# Reshaping a nanobody against a RING-type domain

The starting design was a 126-residue nanobody for which modelling found no reliable placement on its target, a RING-type domain-containing protein from Tylenchina. All structures and binding effects here are computed estimates that only experiments could confirm.

Target sequence: MPEYVDEHNTTEDPHDFLLIARLLLESGVHEHFGLTFEELFPNQPVGASPKVILELEKVQAKNAPPKDQCPICLGLFEDELEAILLKLPCKHLFHKKCIIPWLEKAATCPYCRSDLPTDDELYEEFKRQQSRAQQRNADLEELHNSMYS

Starting nanobody: QVQLVESGGGLVQAGDSLRLSCAASGRTDNIYGMGWFRQALGKEREFVAVIGGNGGGAYYTDSVKGRFTISRDNAKNTVYLQMNSLKPEDTAVYYCARAVAGGRGEISTPGNYDYWGQGTQVTVSS

Predicted starting complex, target first:
């Protein structure tokens, strides 16, 4: 018996939740109905990895392009020249004070929705499945177009 | 999960004022922008105003500038739209919405809002 840990003691065990959640993802119900992660797991907010957040590129507002604004607060960067901005991997800029609270609760760029790495195994598996589904749909659309165009 | 409930609509005469309220419940806070849209009969939903997240500023469509004021009370999770000098063309169902992003300059696009209220009717008679 390679699995000797007694997981049936509680249904609230984090490992039992992860196993059940992975089985739900493997069922494909979320892909069939087009469900988002939040719709499938409404009590599991997932932020970006704290290490990734700490390593984001810092930019001073005085070095930002003129007339650029923070997409969260909508304020111009030039109005606070000493403010610290964070640049996400997608290259979008935000006031540090605005983007940190966002990334603690969501692992996406507020501007373009690009993903940031998380430390959440379930969220990462959902994103892998979503990426595979999008590729399958693109392949089917390409095949359909080649047959009828 | 977030629920948005509008109130304060009604029938008024041109030149009157109304104040709309949008009460938010569930997992929301001041980091999200909150906006108002309106939809007149037979027309597409159009942007009215937005207030940025995290103490951000207010922005308006041109036809309401100087007449409408958006504000928020973060302690009550409520956003307000003060509508002064109402005109018959302001007649519409007004929807509150939570912004998913400040947009790429696209604050007027409904697709940048992830939660919507049920709407409250505003009718302005001449």
């Amino acid at each position: 018996m390679p699995e000797y840990v007694d997981e049936h003691n509680t249904t609230e065990d984090p490992h039992d939740f992860l196993l059940i959640a992975r089985l739900l993802l493997e069922s494909g119900v979320h892909e069939h109905f087009g469900l988002t992660f939040e719709e499938l797991f409404p009590n599991q907010p997932v932020g970006a990895s704290p290490k990734v957040i700490l390593e984001l590129e810092k930019v001073q507002a005085k070095n930002a392009p003129p007339k650029d604004q923070c997409p969260i607060c909508l304020g111009l960067f030039e109005d606070e020249l000493e403010a610290i901005l964070l640049k996400l991997p997608c290259k979008h800029l935000f006031h540090k004070k605005c983007i940190i609270p966002w990334l603690e609760k969501a692992a996406t760029c507020p501007y373009c929705r690009s993903d940031l790495p998380t430390d959440d195994e379930l969220y990462e598996e959902f994103k892998r499945q979503q990426s595979r589904a999008q590729q399958r749909n693109a392949d089917l659309e390409e095949l359909h177009n080649s047959m009828y165009s | 999960q977030v629920q948005l409930v509008e109130s304060g609509g009604g029938l008024v005469q041109a030149g009157d004022s109304l104040r709309l309220s949008c009460a938010a419940s569930g997992r929301t806070d001041n980091i999200y922008g909150m906006g108002w849209f309106r939809q007149a009969l037979g027309k597409e939903r159009e942007f009215v105003a937005v207030i940025g997240g995290n103490g951000g500023g207010a922005y308006y469509t041109d036809s309401v500038k100087g007449r409408f004021t958006i504000s928020r009370d973060n302690a009550k999770n409520t956003v307000y739209l003060q509508m002064n000098s109402l005109k018959p063309e302001d007649t519409a169902v007004y929807y509150c919405a939570r912004a998913v992003a400040g947009g790429r300059g696209e604050i007027s696009t409904p697709g940048n809002y992830d939660y919507w209220g049920q709407g409250t009717q505003v009718t302005v008679s001449s």

Residues are numbered sequentially along each chain, not by an antibody scheme. Every replacement was made in the nanobody, on the working design, meaning the best one so far.

## 1. Ile31, Ala101 and Gly103

The first step changed Ile31 to Leu in CDR1, and Ala101 to Phe and Gly103 to Asn in CDR3. None had dependable contacts beforehand. The predicted interface was far better, and this variant became the working design.

Leu31 packed against the target's Pro101 and Trp102, Phe101 met its Pro71, and Asn103 grazed its Tyr111. Hydrophobic side chains plausibly suited these rings, though no single replacement could be credited.

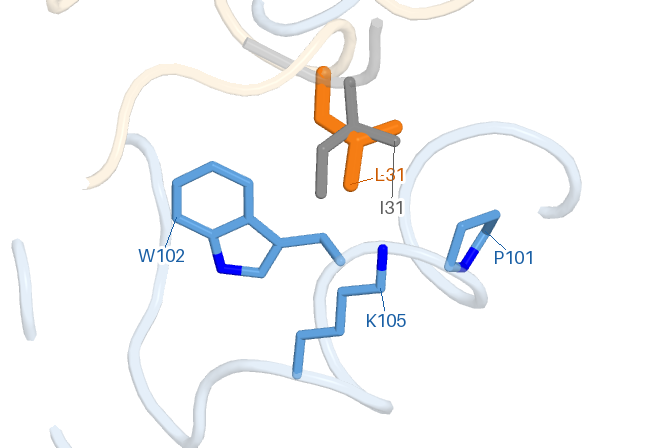
Ile31 to Leu near target Pro101, Trp102 and Lys105, with the old side chain gray, the new one orange and the target blue. Throughout, dashed lines are the polar contacts of just the one model drawn; the text follows the consensus of the predictions, so the two can differ.

## 2. Arg98

Arg98, at the base of CDR3, lay near the target's likewise positive Arg113 and was changed to Tyr. Predicted engagement waned sharply, and the replacement was dropped.

The nanobody no longer docked convincingly. Any relief of charge repulsion was apparently outweighed by something the contacts did not reveal.

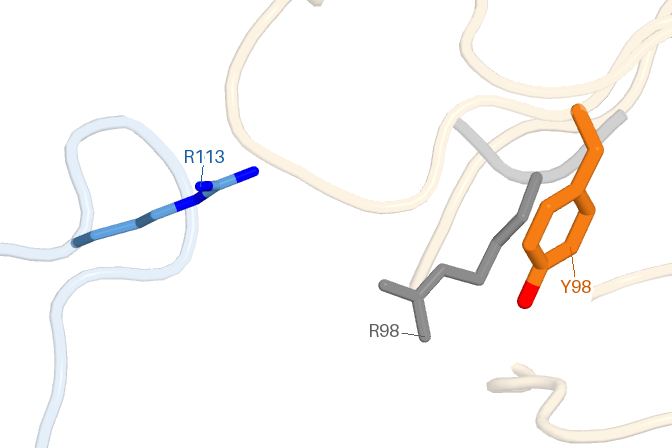
Arg98 to Tyr beside target Arg113.

## 3. Arg98

The same arginine, still near target Arg113, was next changed to Ile. The computed effect on binding was strongly detrimental, so Arg98 stayed.

Ile98 made no lasting contact, and the nanobody shifted, bonding Gly57 to the backbone of target Cys73 and resting Phe101 on target Arg113. Since both replacements fared badly, arginine may help shape CDR3.

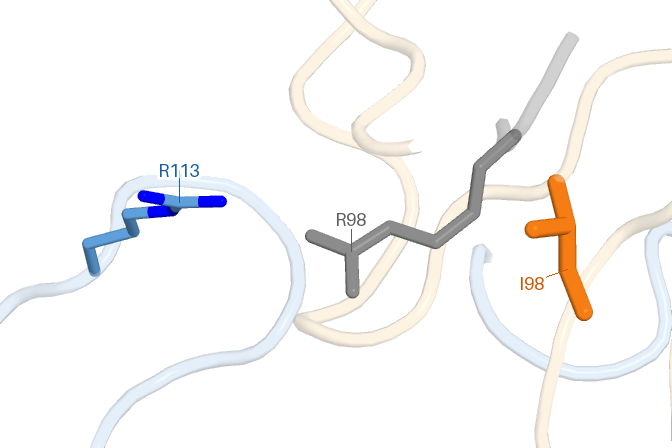
Arg98 to Ile beside target Arg113.

## 4. Tyr32, Val50 and Gly102

This step changed Tyr32 to Met (CDR1), Val50 to Met (CDR2) and Gly102 to Trp (CDR3). Tyr32 had packed on target Trp102 and Val50 on target Leu74, while Gly102 skimmed target Tyr111. The modelled interface was far worse, and all three were discarded.

No reliable placement remained. Lost packing or crowding by tryptophan could have been responsible.

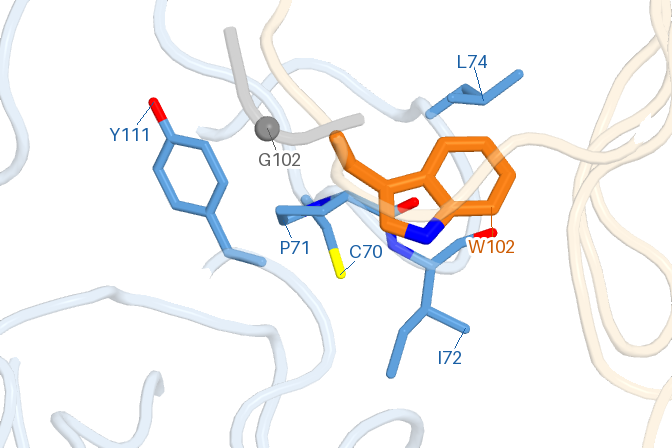
Gly102 to Trp, overlaid on the earlier pose, near target Pro71, Ile72, Leu74 and Tyr111.

## 5. Arg27, Gly56 and Tyr59

Here Arg27 to Lys in CDR1 accompanied Gly56 to Phe and Tyr59 to Gln in CDR2. Arg27 and Gly56 had only brushed target Glu38 and Cys73, respectively, while Tyr59 lay against target Leu74. Modelled engagement fell steeply, and the working design stood.

The variant had no settled position. Phenylalanine may have strained the glycine-rich CDR2, but its effect was not isolated.

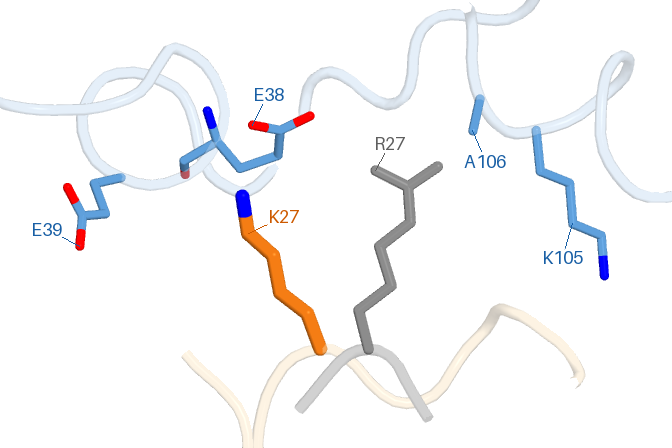
Arg27 to Lys, overlaid on the earlier pose, near target Glu38, Glu39 and Lys105.

## 6. Gly57

Gly57 in CDR2, in only faint contact with target Cys73, was changed to Asn. The predicted effect on binding was favorable, and Asn57 was carried forward.

It formed a backbone-to-backbone hydrogen bond with Cys73 and also bonded to that backbone through its side chain. Exposed loop backbone offers partners for an amide, which probably helped anchor CDR2. Elsewhere, Asp29, Leu31 and Val100 gained packing on target Trp102, Ile72 and Tyr111, respectively, while Leu31 left target Pro101 and Asn54 left target Cys98.

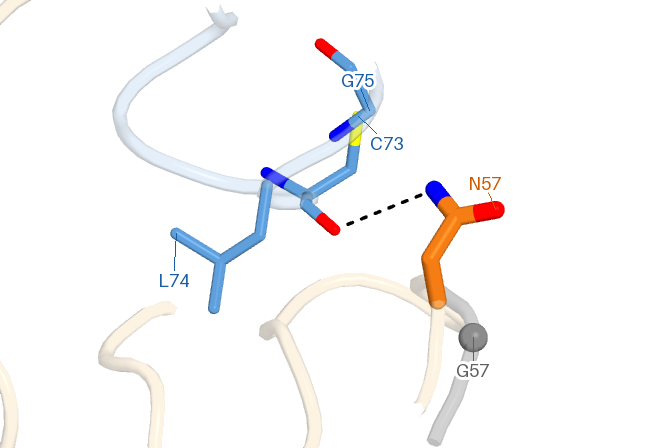
Gly57 to Asn beside target Cys73, Leu74 and Gly75.

## 7. Gly52, Gly56 and Asn103

Gly52 to Ser and Gly56 to Asn in CDR2 were combined with Asn103 to Val in CDR3. Gly52 had grazed target Ile72, Cys73 and Leu74, and Gly56 had grazed Cys73. Asn103 had packed on target Asp68 and Leu93 and hydrogen-bonded to the backbones of Gln69 and Leu93. The computed interface was much poorer, and none was kept.

Docking became unreliable. Valine cannot make side-chain hydrogen bonds, but losing either glycine might also have mattered.

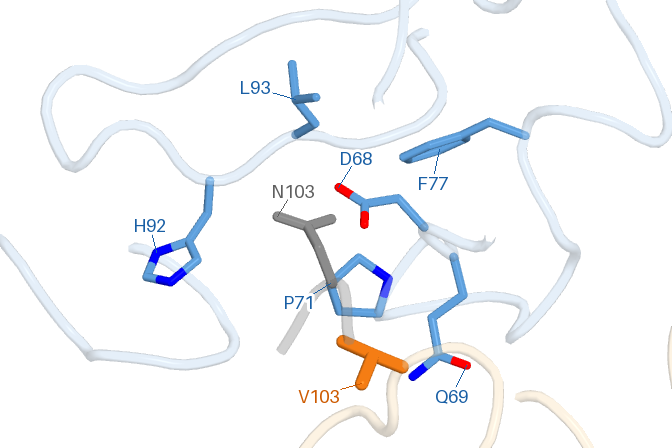
Asn103 to Val, overlaid on the earlier pose, near target Asp68, Gln69 and Leu93.

## 8. Phe101

Phe101 in CDR3, then resting on target Leu74, was changed to Lys. Predicted engagement weakened greatly, so phenylalanine remained.

The model could no longer place the nanobody with confidence. A flexible, charged side chain was probably a poor match for this hydrophobic surface.

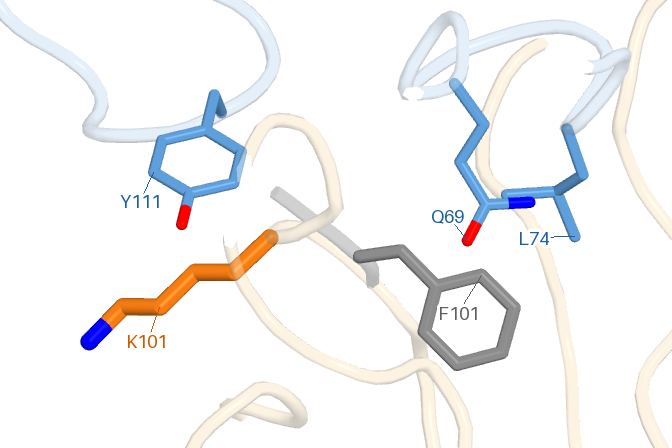
Phe101 to Lys near target Gln69, Leu74 and Tyr111.

## 9. Gly52

Gly52 in CDR2, lightly touching target Ile72, Cys73 and Leu74, was changed to His on its own. The effect on modelled binding was severely detrimental, and glycine was retained.

No dependable pose emerged. Together with the serine-containing variant, this suggested little room for a side chain so close to the target loop.

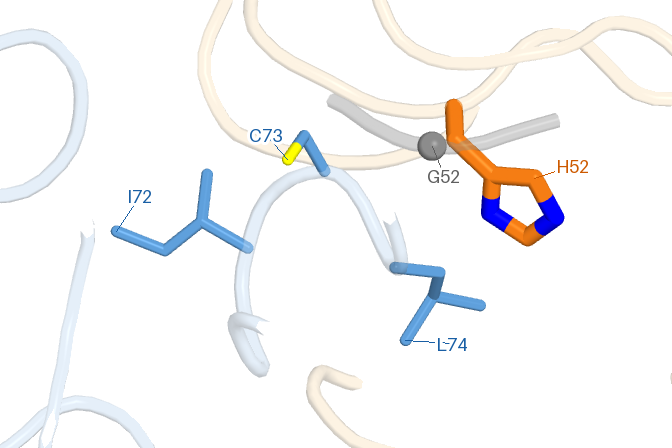
Gly52 to His beside target Ile72, Cys73 and Leu74.

## 10. Arg27

Arg27 in CDR1, which by now packed against target Glu38 and formed a salt bridge with it, was changed to Ser. The predicted interface was about equal to that of the working design, which stayed in place.

Ser27 had no persistent target contact. The salt bridge thus seemed dispensable, as charge pairs exposed to water often are.

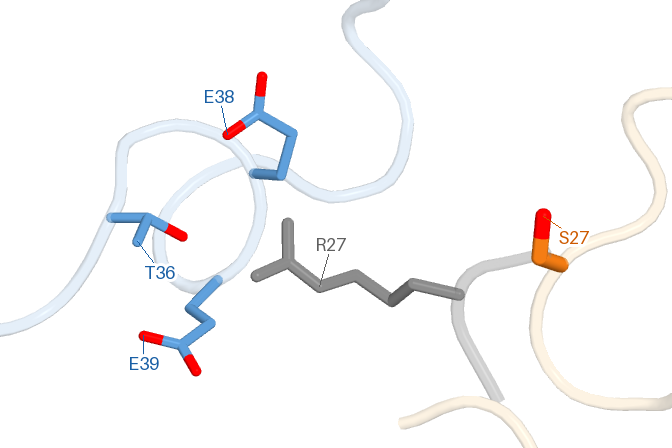
Arg27 to Ser near target Thr36, Glu38 and Glu39.

## 11. Ile107

Ile107 in CDR3, just within reach of target Gln69, was changed to Leu. Computed engagement intensified, and the variant became the working design.

Leu107 packed on target Leu74, perhaps because branching farther from the backbone gave a better fit. The pose also shifted: Asp29 traded packing on target Trp102 for a salt bridge with target Lys105, and Leu31 and Asn54 regained target Pro101 and Cys98. Asn57 lost its side-chain bond to target Cys73, and Val100 left target Tyr111. The gain may have reflected this whole reseating.

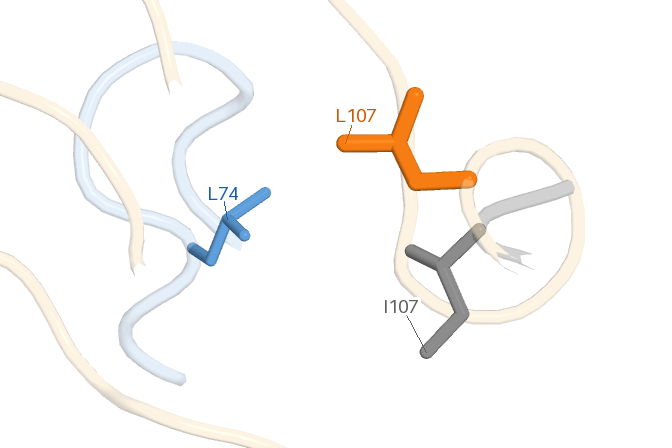
Ile107 to Leu beside target Leu74, with the old binder overlaid on the new pose.

## 12. Arg104

Arg104 in CDR3 was changed to Tyr. It had packed on target Leu76 and bonded through its backbone to target Gln69. The predicted effect on binding was roughly neutral, and arginine stayed.

Tyr104 kept the backbone bond but not the packing, while Arg27 gained a hydrogen bond to the backbone of target Pro42 and Tyr59 one to Gln69. The backbone at position 104 may have mattered more than its side chain.

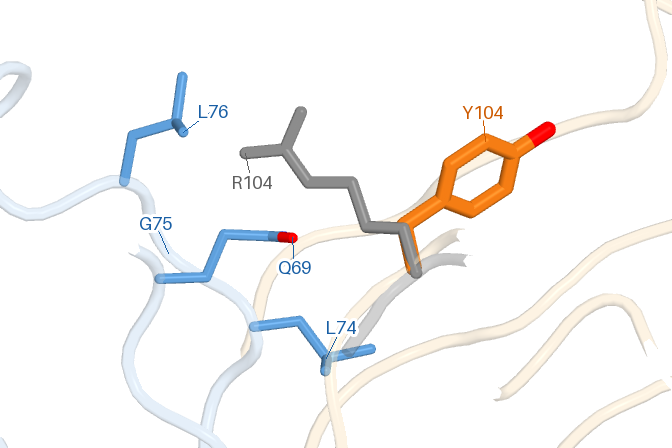
Arg104 to Tyr near target Gln69 and Leu76.

## 13. Gly53

Gly53 in CDR2, bonded backbone to backbone with target Ile72, was changed to Phe. The modelled interface was far worse than the working design's, and the replacement was set aside.

Phe53 kept that bond and packed on target Ile72, Cys73 and Cys98, while Asn57 recovered its side-chain bond to Cys73. However, Leu31 lost Ile72, and Asn54 lost both Cys98 and a hydrogen bond to the backbone of target Lys97. The ring apparently made its contacts by displacing its neighbors.

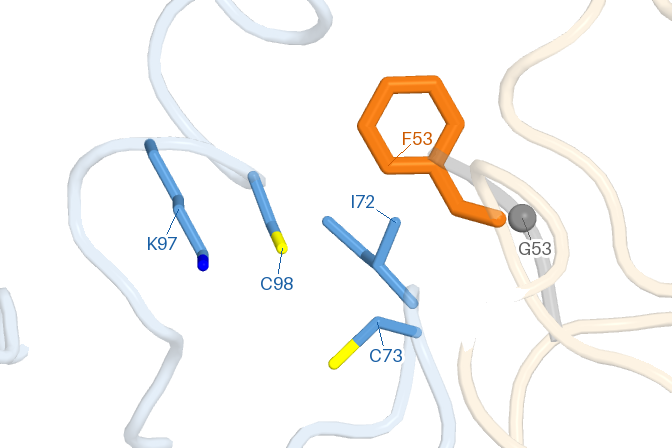
Gly53 to Phe near target Ile72, Cys73, Lys97 and Cys98.

## 14. Tyr59

Tyr59 in CDR2, which packed on target Leu74 and hydrogen-bonded to its backbone, was changed to Asp. Predicted engagement persisted essentially unchanged, and the working design kept tyrosine.

Asp59 made no stable contact, but Asn57 and Arg104 gained hydrogen bonds to the backbones of target Cys73 and Leu74, respectively. These may have offset the loss.

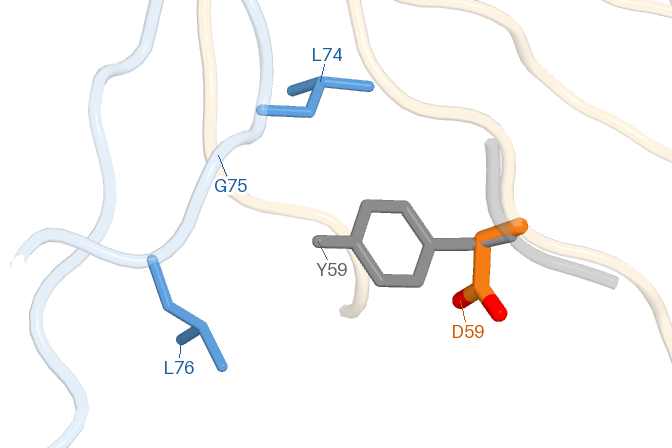
Tyr59 to Asp near target Leu74, Gly75 and Leu76.

## 15. Glu106

Glu106 in CDR3, packed against and hydrogen-bonded to target Tyr111, was changed to Trp. The computed effect on binding was heavily detrimental, so glutamate remained.

Trp106 found no steady partner on the target. A carboxylate readily accepts a hydrogen bond from tyrosine, a role the bulky indole probably could not fill.

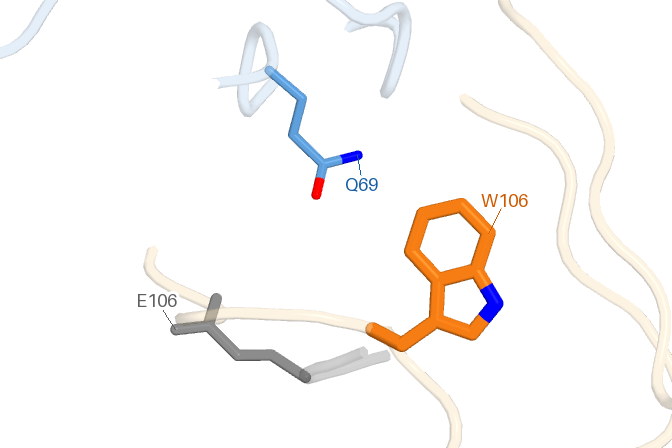
Glu106 to Trp near target Gln69, with the old binder overlaid on the new pose.

## The resulting design

The best design came from step 11 and carried Leu31, Asn57, Phe101, Asn103 and Leu107. Its interface was modelled with confidence, and it was predicted to bind far better than the start.

Final nanobody: QVQLVESGGGLVQAGDSLRLSCAASGRTDNLYGMGWFRQALGKEREFVAVIGGNGGNAYYTDSVKGRFTISRDNAKNTVYLQMNSLKPEDTAVYYCARAVFGNRGELSTPGNYDYWGQGTQVTVSS

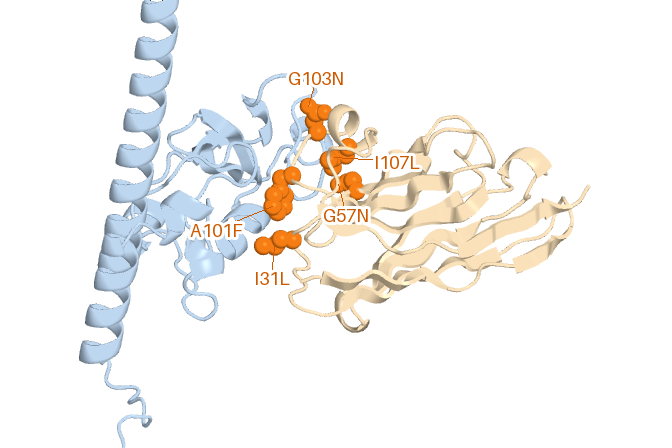
The final complex, with the target pale blue, the nanobody pale orange and the changed side chains as orange spheres.

## What the predictions favor

The predictions favor hydrophobic cover over two neighboring patches. Leu31, Tyr32 and Phe101 together covered the target's Pro71, Ile72, Pro101, Trp102 and Pro110, while Val50, Tyr59 and Leu107 gathered around its Leu74.

Around this core they favor well-placed polar groups. Gly53, Asn54 and Asn57 bonded to the backbones of target Ile72, Lys97 and Cys73, respectively, and Glu106 to target Tyr111. Asn103 and the backbone of Arg104 met target Gln69, and Asp29 paired with target Lys105.

They argue against bulky side chains at nanobody positions 52, 53 and 106, lysine at 101, and tyrosine or isoleucine in place of Arg98. Positions 27, 59 and 104 each tolerated a very different residue, so a visible contact was not always a necessary one.